# Fitting a minibinder to the helical surface of an Rhs protein

The surface this binder covers on Type IV secretion protein Rhs, from Pseudomonadota, is made of helices and their neighboring loops. Aromatic and other nonpolar side chains run across it, with charged and polar groups alongside.

The target sequence: MPESQASCTKDSEVDKNIREARNHYNPFWFYDQVRNKGPWDYKQQGAQYQDLGNFNYGATGAAFGFPDTILYRMAGWAQRQAGTSKPAWGHPLGSSPYGDDPDDQEQIRHGIEYARCRCPS

The starting minibinder, 75 residues long: NELIEKIMELLKGFSDKDQKKLLKALKKLSEEELQEIYDFIQSEEDEYVKKMTVVGILLVVIFEEEEEEEEKKKQ

The two are predicted to dock like this:
């Protein structure tokens, strides 16, 4: 049974994904991994994996080379297109939380920080 | 559309194939969304950030199109 937090399985899988993201330079490839029903859409395996999905998105996006604000804004745009954004969350092209759920944004931030700490290489 | 042409100028570094996908995504956006993107391009000073922000948004748009097509193929 997978664990929901920084378990050995979660950390190992995210570390593998980070390494894979560093070997690719096509942003179409990156999005194909993180999209709904893509290989890295962990919430597809259960709602309890939503935090892992956001964490992985932040980690692999940073490893791929997206600046932080872009990762936040893409998530906000997706939230708005899904019809689940709220006015209090602002706009994807504005300021934090860029139209996204603040809790999701926090997990994305944690993933970005994780990748930067673990992946000097 | 004049906004679409202006936004596509930012994306000329991509292959012809990729530019066609990005253009198709731009054409799916409302006039309001196109204006929001263009205003962002005008306000952002970092050329890499503006280019990659626009690309990121259009990738989200492309993904929704692909998901819709997959749903139409349900049996």
């Amino acid at each position: 049974m997978p664990e929901s937090q920084a378990s050995c399985t979660k950390d190992s899988e995210v570390d593998k994904n980070i390494r894979e993201a560093r070997n690719h330079y096509n942003p179409f490839w990156f999005y194909d991994q993180v999209r709904n029903k893509g290989p890295w859409d962990y919430k597809q395996q259960g709602a309890q994996y939503q935090d892992l999905g956001n964490f992985n998105y932040g980690a692999t996006g940073a490893a791929f080379g997206f600046p932080d604000t872009i990762l936040y804004r893409m998530a906000g745009w997706a939230q708005r297109q899904a019809g689940t954004s709220k006015p209090a969350w602002g706009h994807p092209l504005g300021s934090s939380p860029y139209g996204d759920d603040p809790d999701d944004q926090e997990q994305i931030r944690h993933g970005i920080e994780y990748a930067r700490c673990r992946c000097p290489s | 559309n004049e906004l679409i042409e202006k936004i596509m100028e930012l994306l000329k570094g991509f292959s012809d194939k990729d530019q066609k996908k990005l253009l198709k995504a731009l054409k799916k956006l409302s006039e309001e969304e196109l204006q929001e993107i263009y205003d962002f391009i005008q306000s952002e000073e970092d050329e890499y950030v503006k280019k990659m922000t626009v690309v990121g948004i259009l990738l989200v748009v492309i993904f929704e199109e692909e998901e819709e097509e997959e749903e139409k193929k349900k049996q």

The binder's fourth helix lies across target Pro27, Phe28 and Tyr31 and reaches target Met74, Trp77 and Ala78. Its second helix meets target Phe28, while its third meets target Trp77, Arg80, His91 and Leu93. Every structure and binding effect here is a prediction model's judgment, not a measurement. Each candidate makes one or more swaps in the current lead, the best binder so far.

## The nonpolar patch around target Trp77

What happens with Phe14→Tyr in a binder loop and Val60→Ile in the fourth helix? The pair is predicted to weaken binding. Phe14 rests against target Pro27 and Phe28, whereas tyrosine only grazes Pro27. Ile60 keeps valine's contacts with target Met74, Trp77 and Ala78 but loses Tyr31. Either swap could be responsible, and the starting design remains the current lead.

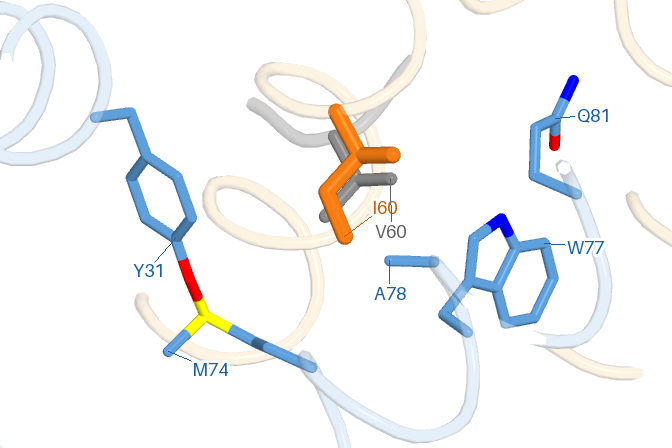
Binder Val60→Ile near target Tyr31, Met74 and Trp77, with the old side chain gray, the new one orange and target residues blue. In every panel, a dashed line is a polar contact in that particular model; the discussion ignores those that don't recur across predictions.

How about Ile57→Leu, also in the fourth helix? This brings a large predicted gain, and the candidate becomes the current lead. Like isoleucine, leucine lies against target Trp77 and Leu93, but its backbone now hydrogen-bonds to Trp77. Binder Leu29 also reaches that tryptophan and binder Glu33 hydrogen-bonds to target Gln81, although binder Val60 loses target Met74. Moving the side chain's branch away from the backbone may let the helix settle more comfortably.

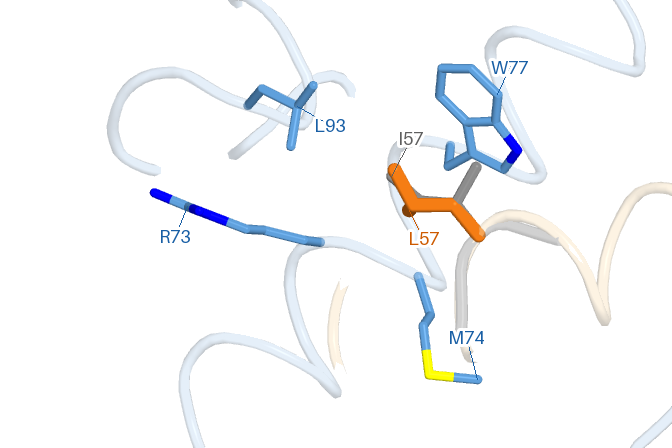
Binder Ile57→Leu beside target Met74, Trp77 and Leu93.

What does Val60→Pro do in the same helix? It is predicted to weaken binding sharply. Valine touches target Tyr31, Trp77 and Ala78, while proline keeps only Tyr31, and binder Phe14 and Thr53 lose contacts too. Proline lacks the backbone hydrogen that helices use for bonding, so it probably disturbs more than its own site.

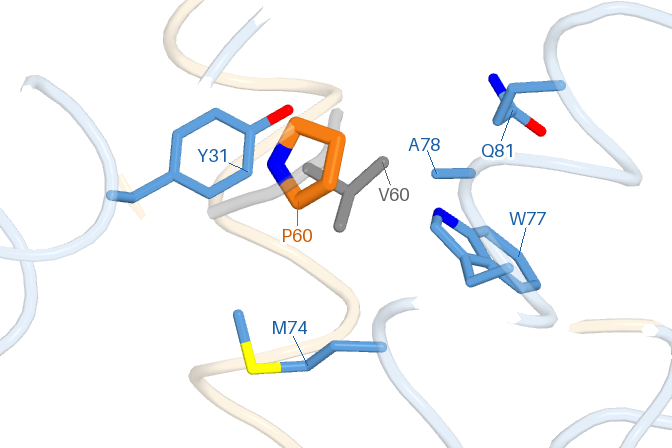
Binder Val60→Pro among target Tyr31, Trp77 and Ala78.

## Target Tyr31 and the charged edges

How does Phe63→Tyr fare, a turn farther along? The result is a large predicted loss. Both rings sit against target Tyr31, Asp32 and Arg35, and tyrosine adds a hydrogen bond to the backbone of target Phe28. Elsewhere, binder Thr53 parts from target Ile70. Accommodating the hydroxyl may cost more than its bond returns, but the contacts offer no clear explanation.

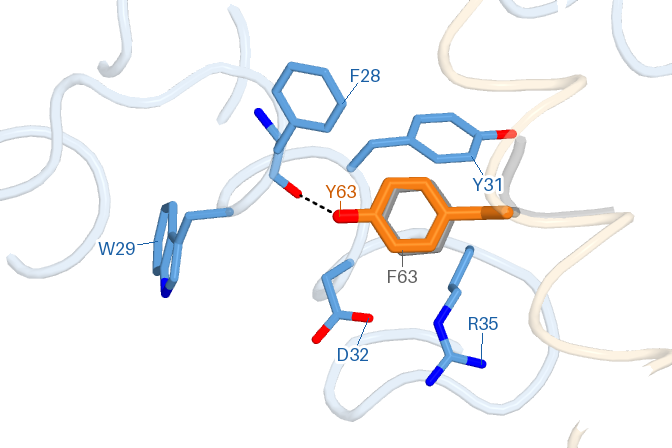
Binder Phe63→Tyr with target Phe28, Tyr31, Asp32 and Arg35.

What if Glu36→Arg in the third helix accompanies Phe63→Met? Predicted binding falls steeply. Glu36 forms a salt bridge with target Arg80 and a hydrogen bond with target His91; arginine loses both and merely leans on His91. Met63 keeps the same neighbors as phenylalanine, without its flat ring. The charge reversal is a plausible cause, though this candidate cannot separate the swaps.

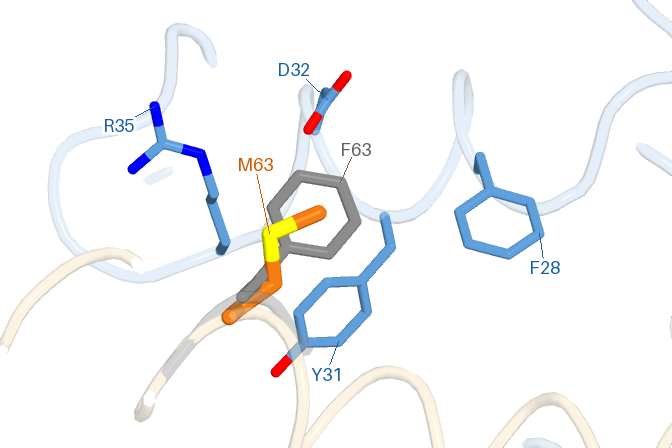
Binder Phe63→Met next to target Tyr31, Asp32 and Arg35.

What comes of Glu67→Lys, toward the end of the fourth helix? It is predicted to weaken binding greatly. Glutamate only brushes target Asn36 and Lys37, and lysine brushes Asn36 alone. Such faint contacts do not explain so large an effect, although a positive charge near target Lys37 may be unfavorable.

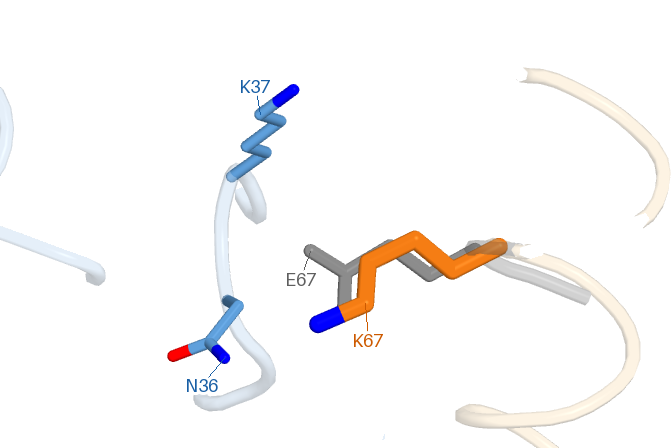
Binder Glu67→Lys near target Asn36 and Lys37.

## Around target Pro27 and Phe28

Does Asp18→Ile in the second helix make a difference? Predicted binding is essentially unchanged, and the current lead stays. Either side chain rests on target Phe28. A nonpolar residue might suit that ring, but binder Phe14 and Leu22 lose their contacts with it, perhaps canceling any benefit.

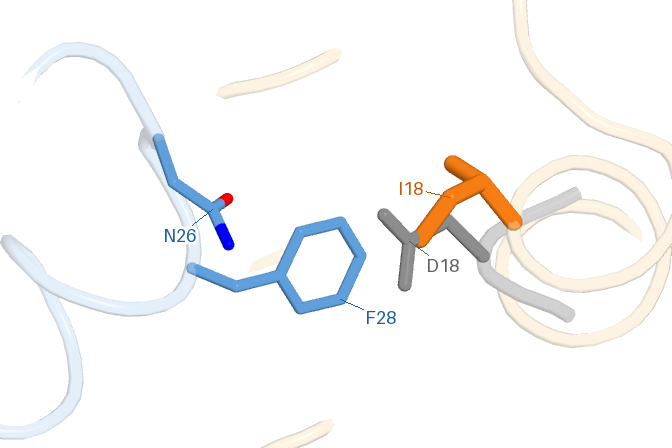
Binder Asp18→Ile beside target Asn26 and Phe28.

And Leu59→Ala, in the fourth helix? This candidate shows a large predicted loss. Leucine spans target Pro27, Phe28 and Tyr31, while alanine no longer reaches Pro27. Binder Val55 picks up target Phe28, but binder Phe14 and Lys21 let go of it. A methyl group seems too small to fill this space.

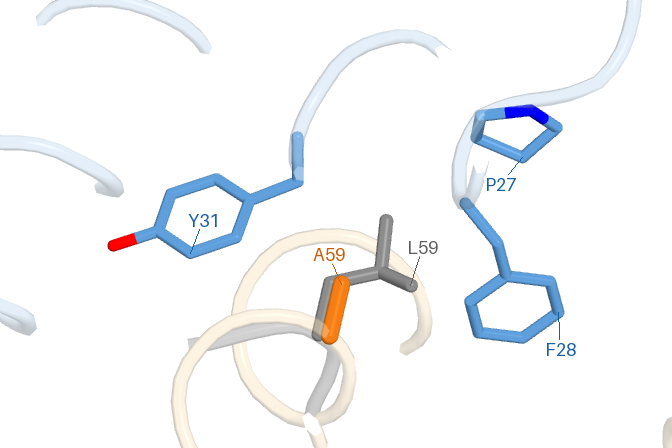
Binder Leu59→Ala with target Pro27, Phe28 and Tyr31.

What follows from pairing Asp18→Val with Gly56→Trp in the fourth helix? Binding is predicted to be much weaker. Val18 loses steady contact with target Phe28. Where glycine scarcely reaches target Met74, tryptophan presses against target Phe30, Tyr31, Phe66 and Met74, while binder Phe14 and Lys21 lose target Phe28. The bulky ring may push neighboring parts of the interface apart, but its effect is not isolated from that of Val18.

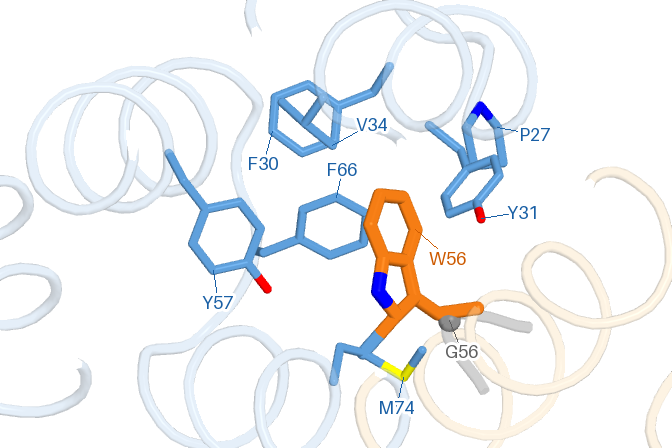
Binder Gly56→Trp among target Phe30, Tyr31, Phe66 and Met74.

How do Val49→Glu and Leu59→Val, both in the fourth helix, work together? They give a predicted loss. Position 49 skims target Pro67 and Ile70 before and after. Val59 retains target Phe28 and Tyr31 but, like alanine, misses Pro27, and binder Phe14 and Tyr48 also lose packing. This fits a need for leucine's reach, although the new charge may contribute.

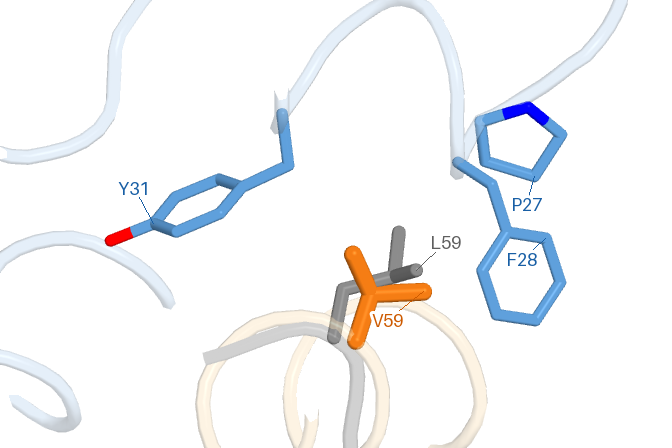
Binder Leu59→Val near target Pro27, Phe28 and Tyr31.

## The target helix from Met74 to Gln81

What about Val61→Asn with Glu64→Ala, a turn apart on the fourth helix? Together they are predicted to strengthen binding, and both join Leu57 in the current lead. Val61 hardly reaches target Trp77 and Gln81, whereas asparagine hydrogen-bonds to both. Ala64 gives up glutamate's contact with target Gln81, and binder Leu57 and Val60 gain packing against target Met74. An amide can both donate and accept hydrogen bonds, which plausibly suits this spot, but the credit belongs to the pair.

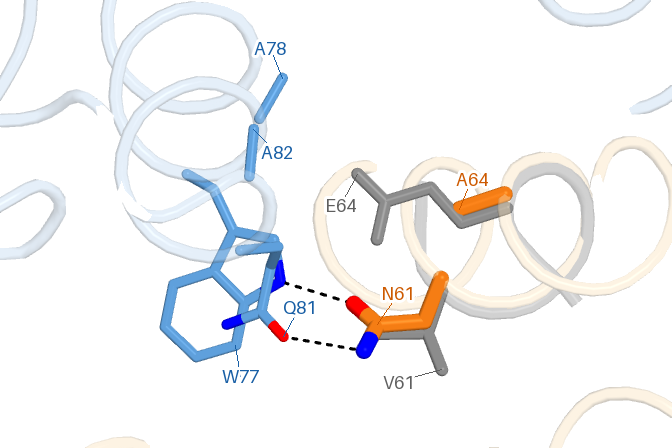
Binder Val61→Asn and Glu64→Ala beside target Trp77, Ala78 and Gln81.

How does Val60→Pro behave next to the new Asn61? Once more, the predicted loss is large. Of valine's contacts with target Tyr31, Met74, Trp77 and Ala78, only the one with Tyr31 survives. The same result in both backgrounds suggests that this position needs an intact helix, valine's packing, or both.

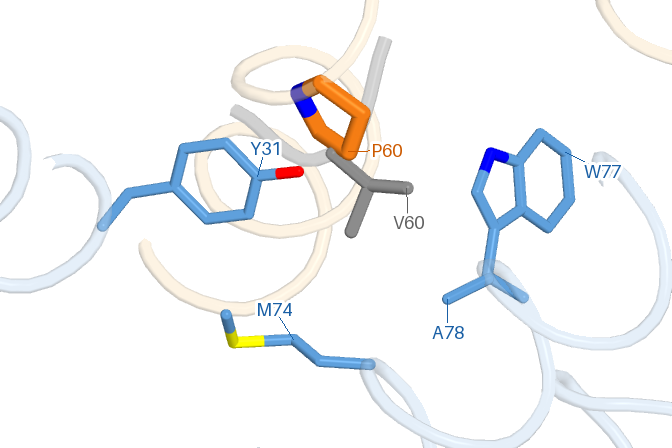
Binder Val60→Pro with target Tyr31, Met74, Trp77 and Ala78.

## The target stretch from Asn26 to Arg35

What does Asp18→Glu change in the second helix? Predicted binding stays about level, so the swap is not kept. The longer side chain still touches target Phe28 and adds a hydrogen bond to target Asn26, while packing elsewhere is both gained and lost. Together with the isoleucine result, this suggests a fairly tolerant position.

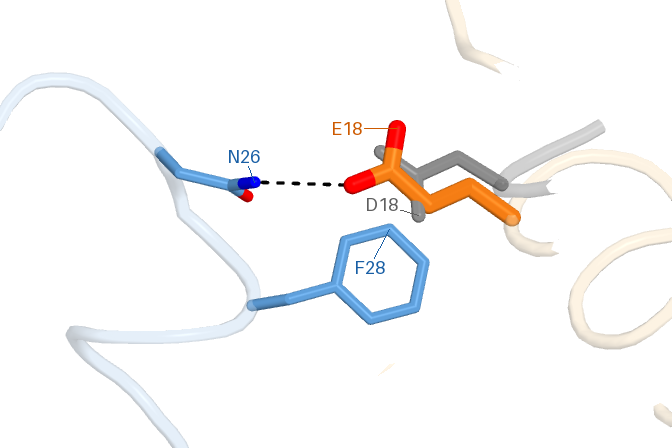
Binder Asp18→Glu next to target Asn26 and Phe28.

Where does Phe63→Val take the design? It leads to a large predicted loss. Valine keeps target Tyr31 and Arg35 but loses Asp32. Binder Glu70 gains a salt bridge with target Arg35, while binder Glu66 comes close to the like-charged target Asp32. Since tyrosine also fares poorly, the site appears to favor both the size of phenylalanine and its unsubstituted ring.

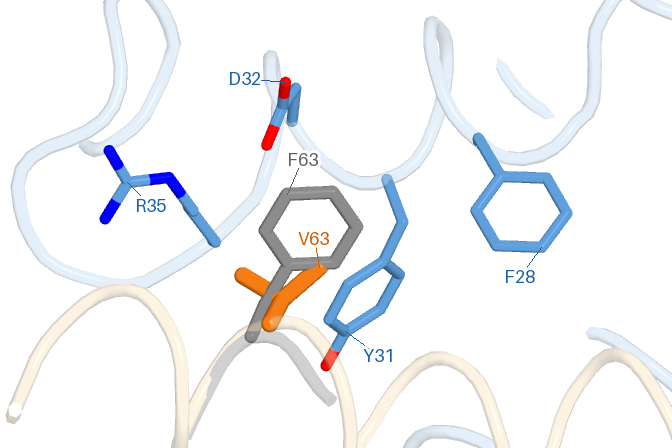
Binder Phe63→Val near target Tyr31, Asp32 and Arg35.

What is the effect of Leu59→Trp? It is predicted to weaken binding substantially. Despite its size, tryptophan covers target Phe28 and Tyr31 without keeping leucine's contact with Pro27, and binder Lys21 and Leu22 come away from target Phe28. Smaller and larger replacements all miss target Pro27, so shape probably matters more here than bulk.

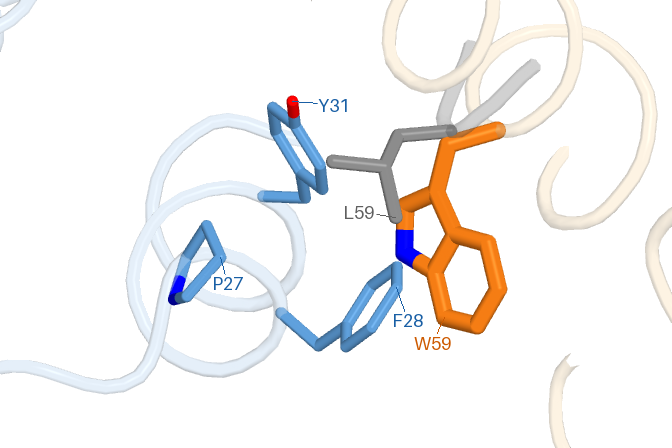
Binder Leu59→Trp beside target Pro27, Phe28 and Tyr31.

## Target Arg80 and His91

What does Glu36→Lys do on its own in the third helix? It produces a predicted loss. The salt bridge to target Arg80 and the hydrogen bond to target His91 disappear, leaving lysine in glancing contact with target His91 and Leu93. Arginine loses the same bonds, which supports the inference that this edge prefers an acidic partner.

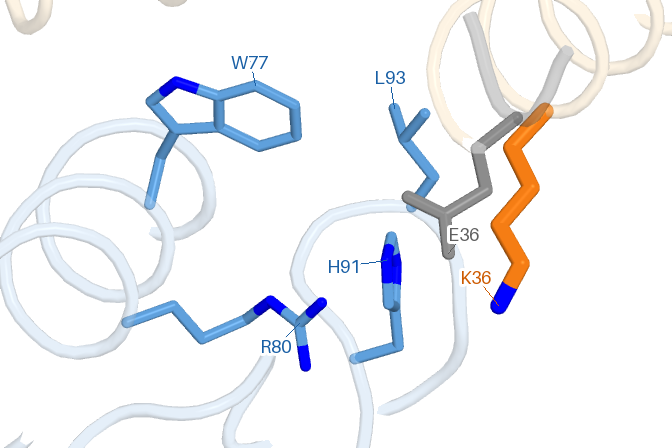
Binder Glu36→Lys with target Arg80, His91 and Leu93.

## What this surface asks of a binder

The best design carries Ile57→Leu, Val61→Asn and Glu64→Ala. It shows a large predicted gain over the start, and its interface is modelled with confidence.

Its sequence: NELIEKIMELLKGFSDKDQKKLLKALKKLSEEELQEIYDFIQSEEDEYVKKMTVVGLLLVNIFAEEEEEEEKKKQ

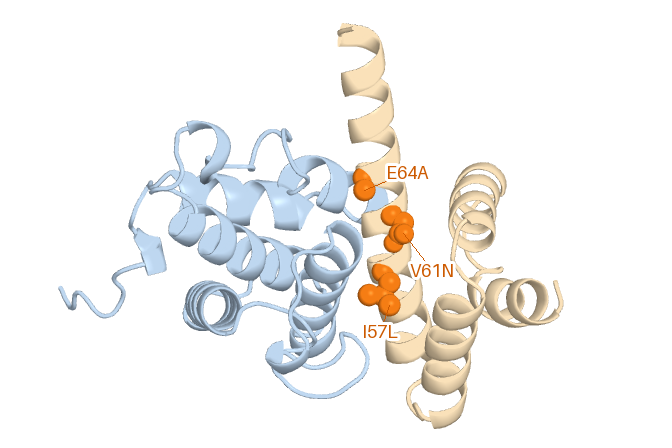
The whole final complex, with the target pale blue, the binder pale orange and the side chains that differ from the start as orange spheres.

The predictions favor a binder helix with closely fitted nonpolar side chains: Leu57 against target Met74, Trp77 and Leu93; Leu59 across target Pro27, Phe28 and Tyr31; Val60 between target Tyr31 and Trp77; and Phe63 against target Tyr31, Asp32 and Arg35. Around this core, they favor acidic binder Glu36 facing target Arg80 and His91, and binder Asn61, tested only with Ala64, hydrogen-bonding to target Trp77 and Gln81. Binder position 18 accepts aspartate, glutamate or isoleucine about equally.

On the binder, the predictions argue against proline at 60, much smaller or larger residues at 59, tyrosine or valine at 63, and lysine at 36 or 67. Tryptophan at 56 is also suspect, though it appears only in a pair. An added contact or hydrogen bond does not guarantee a predicted gain on this surface, so each is best weighed against the packing it may displace.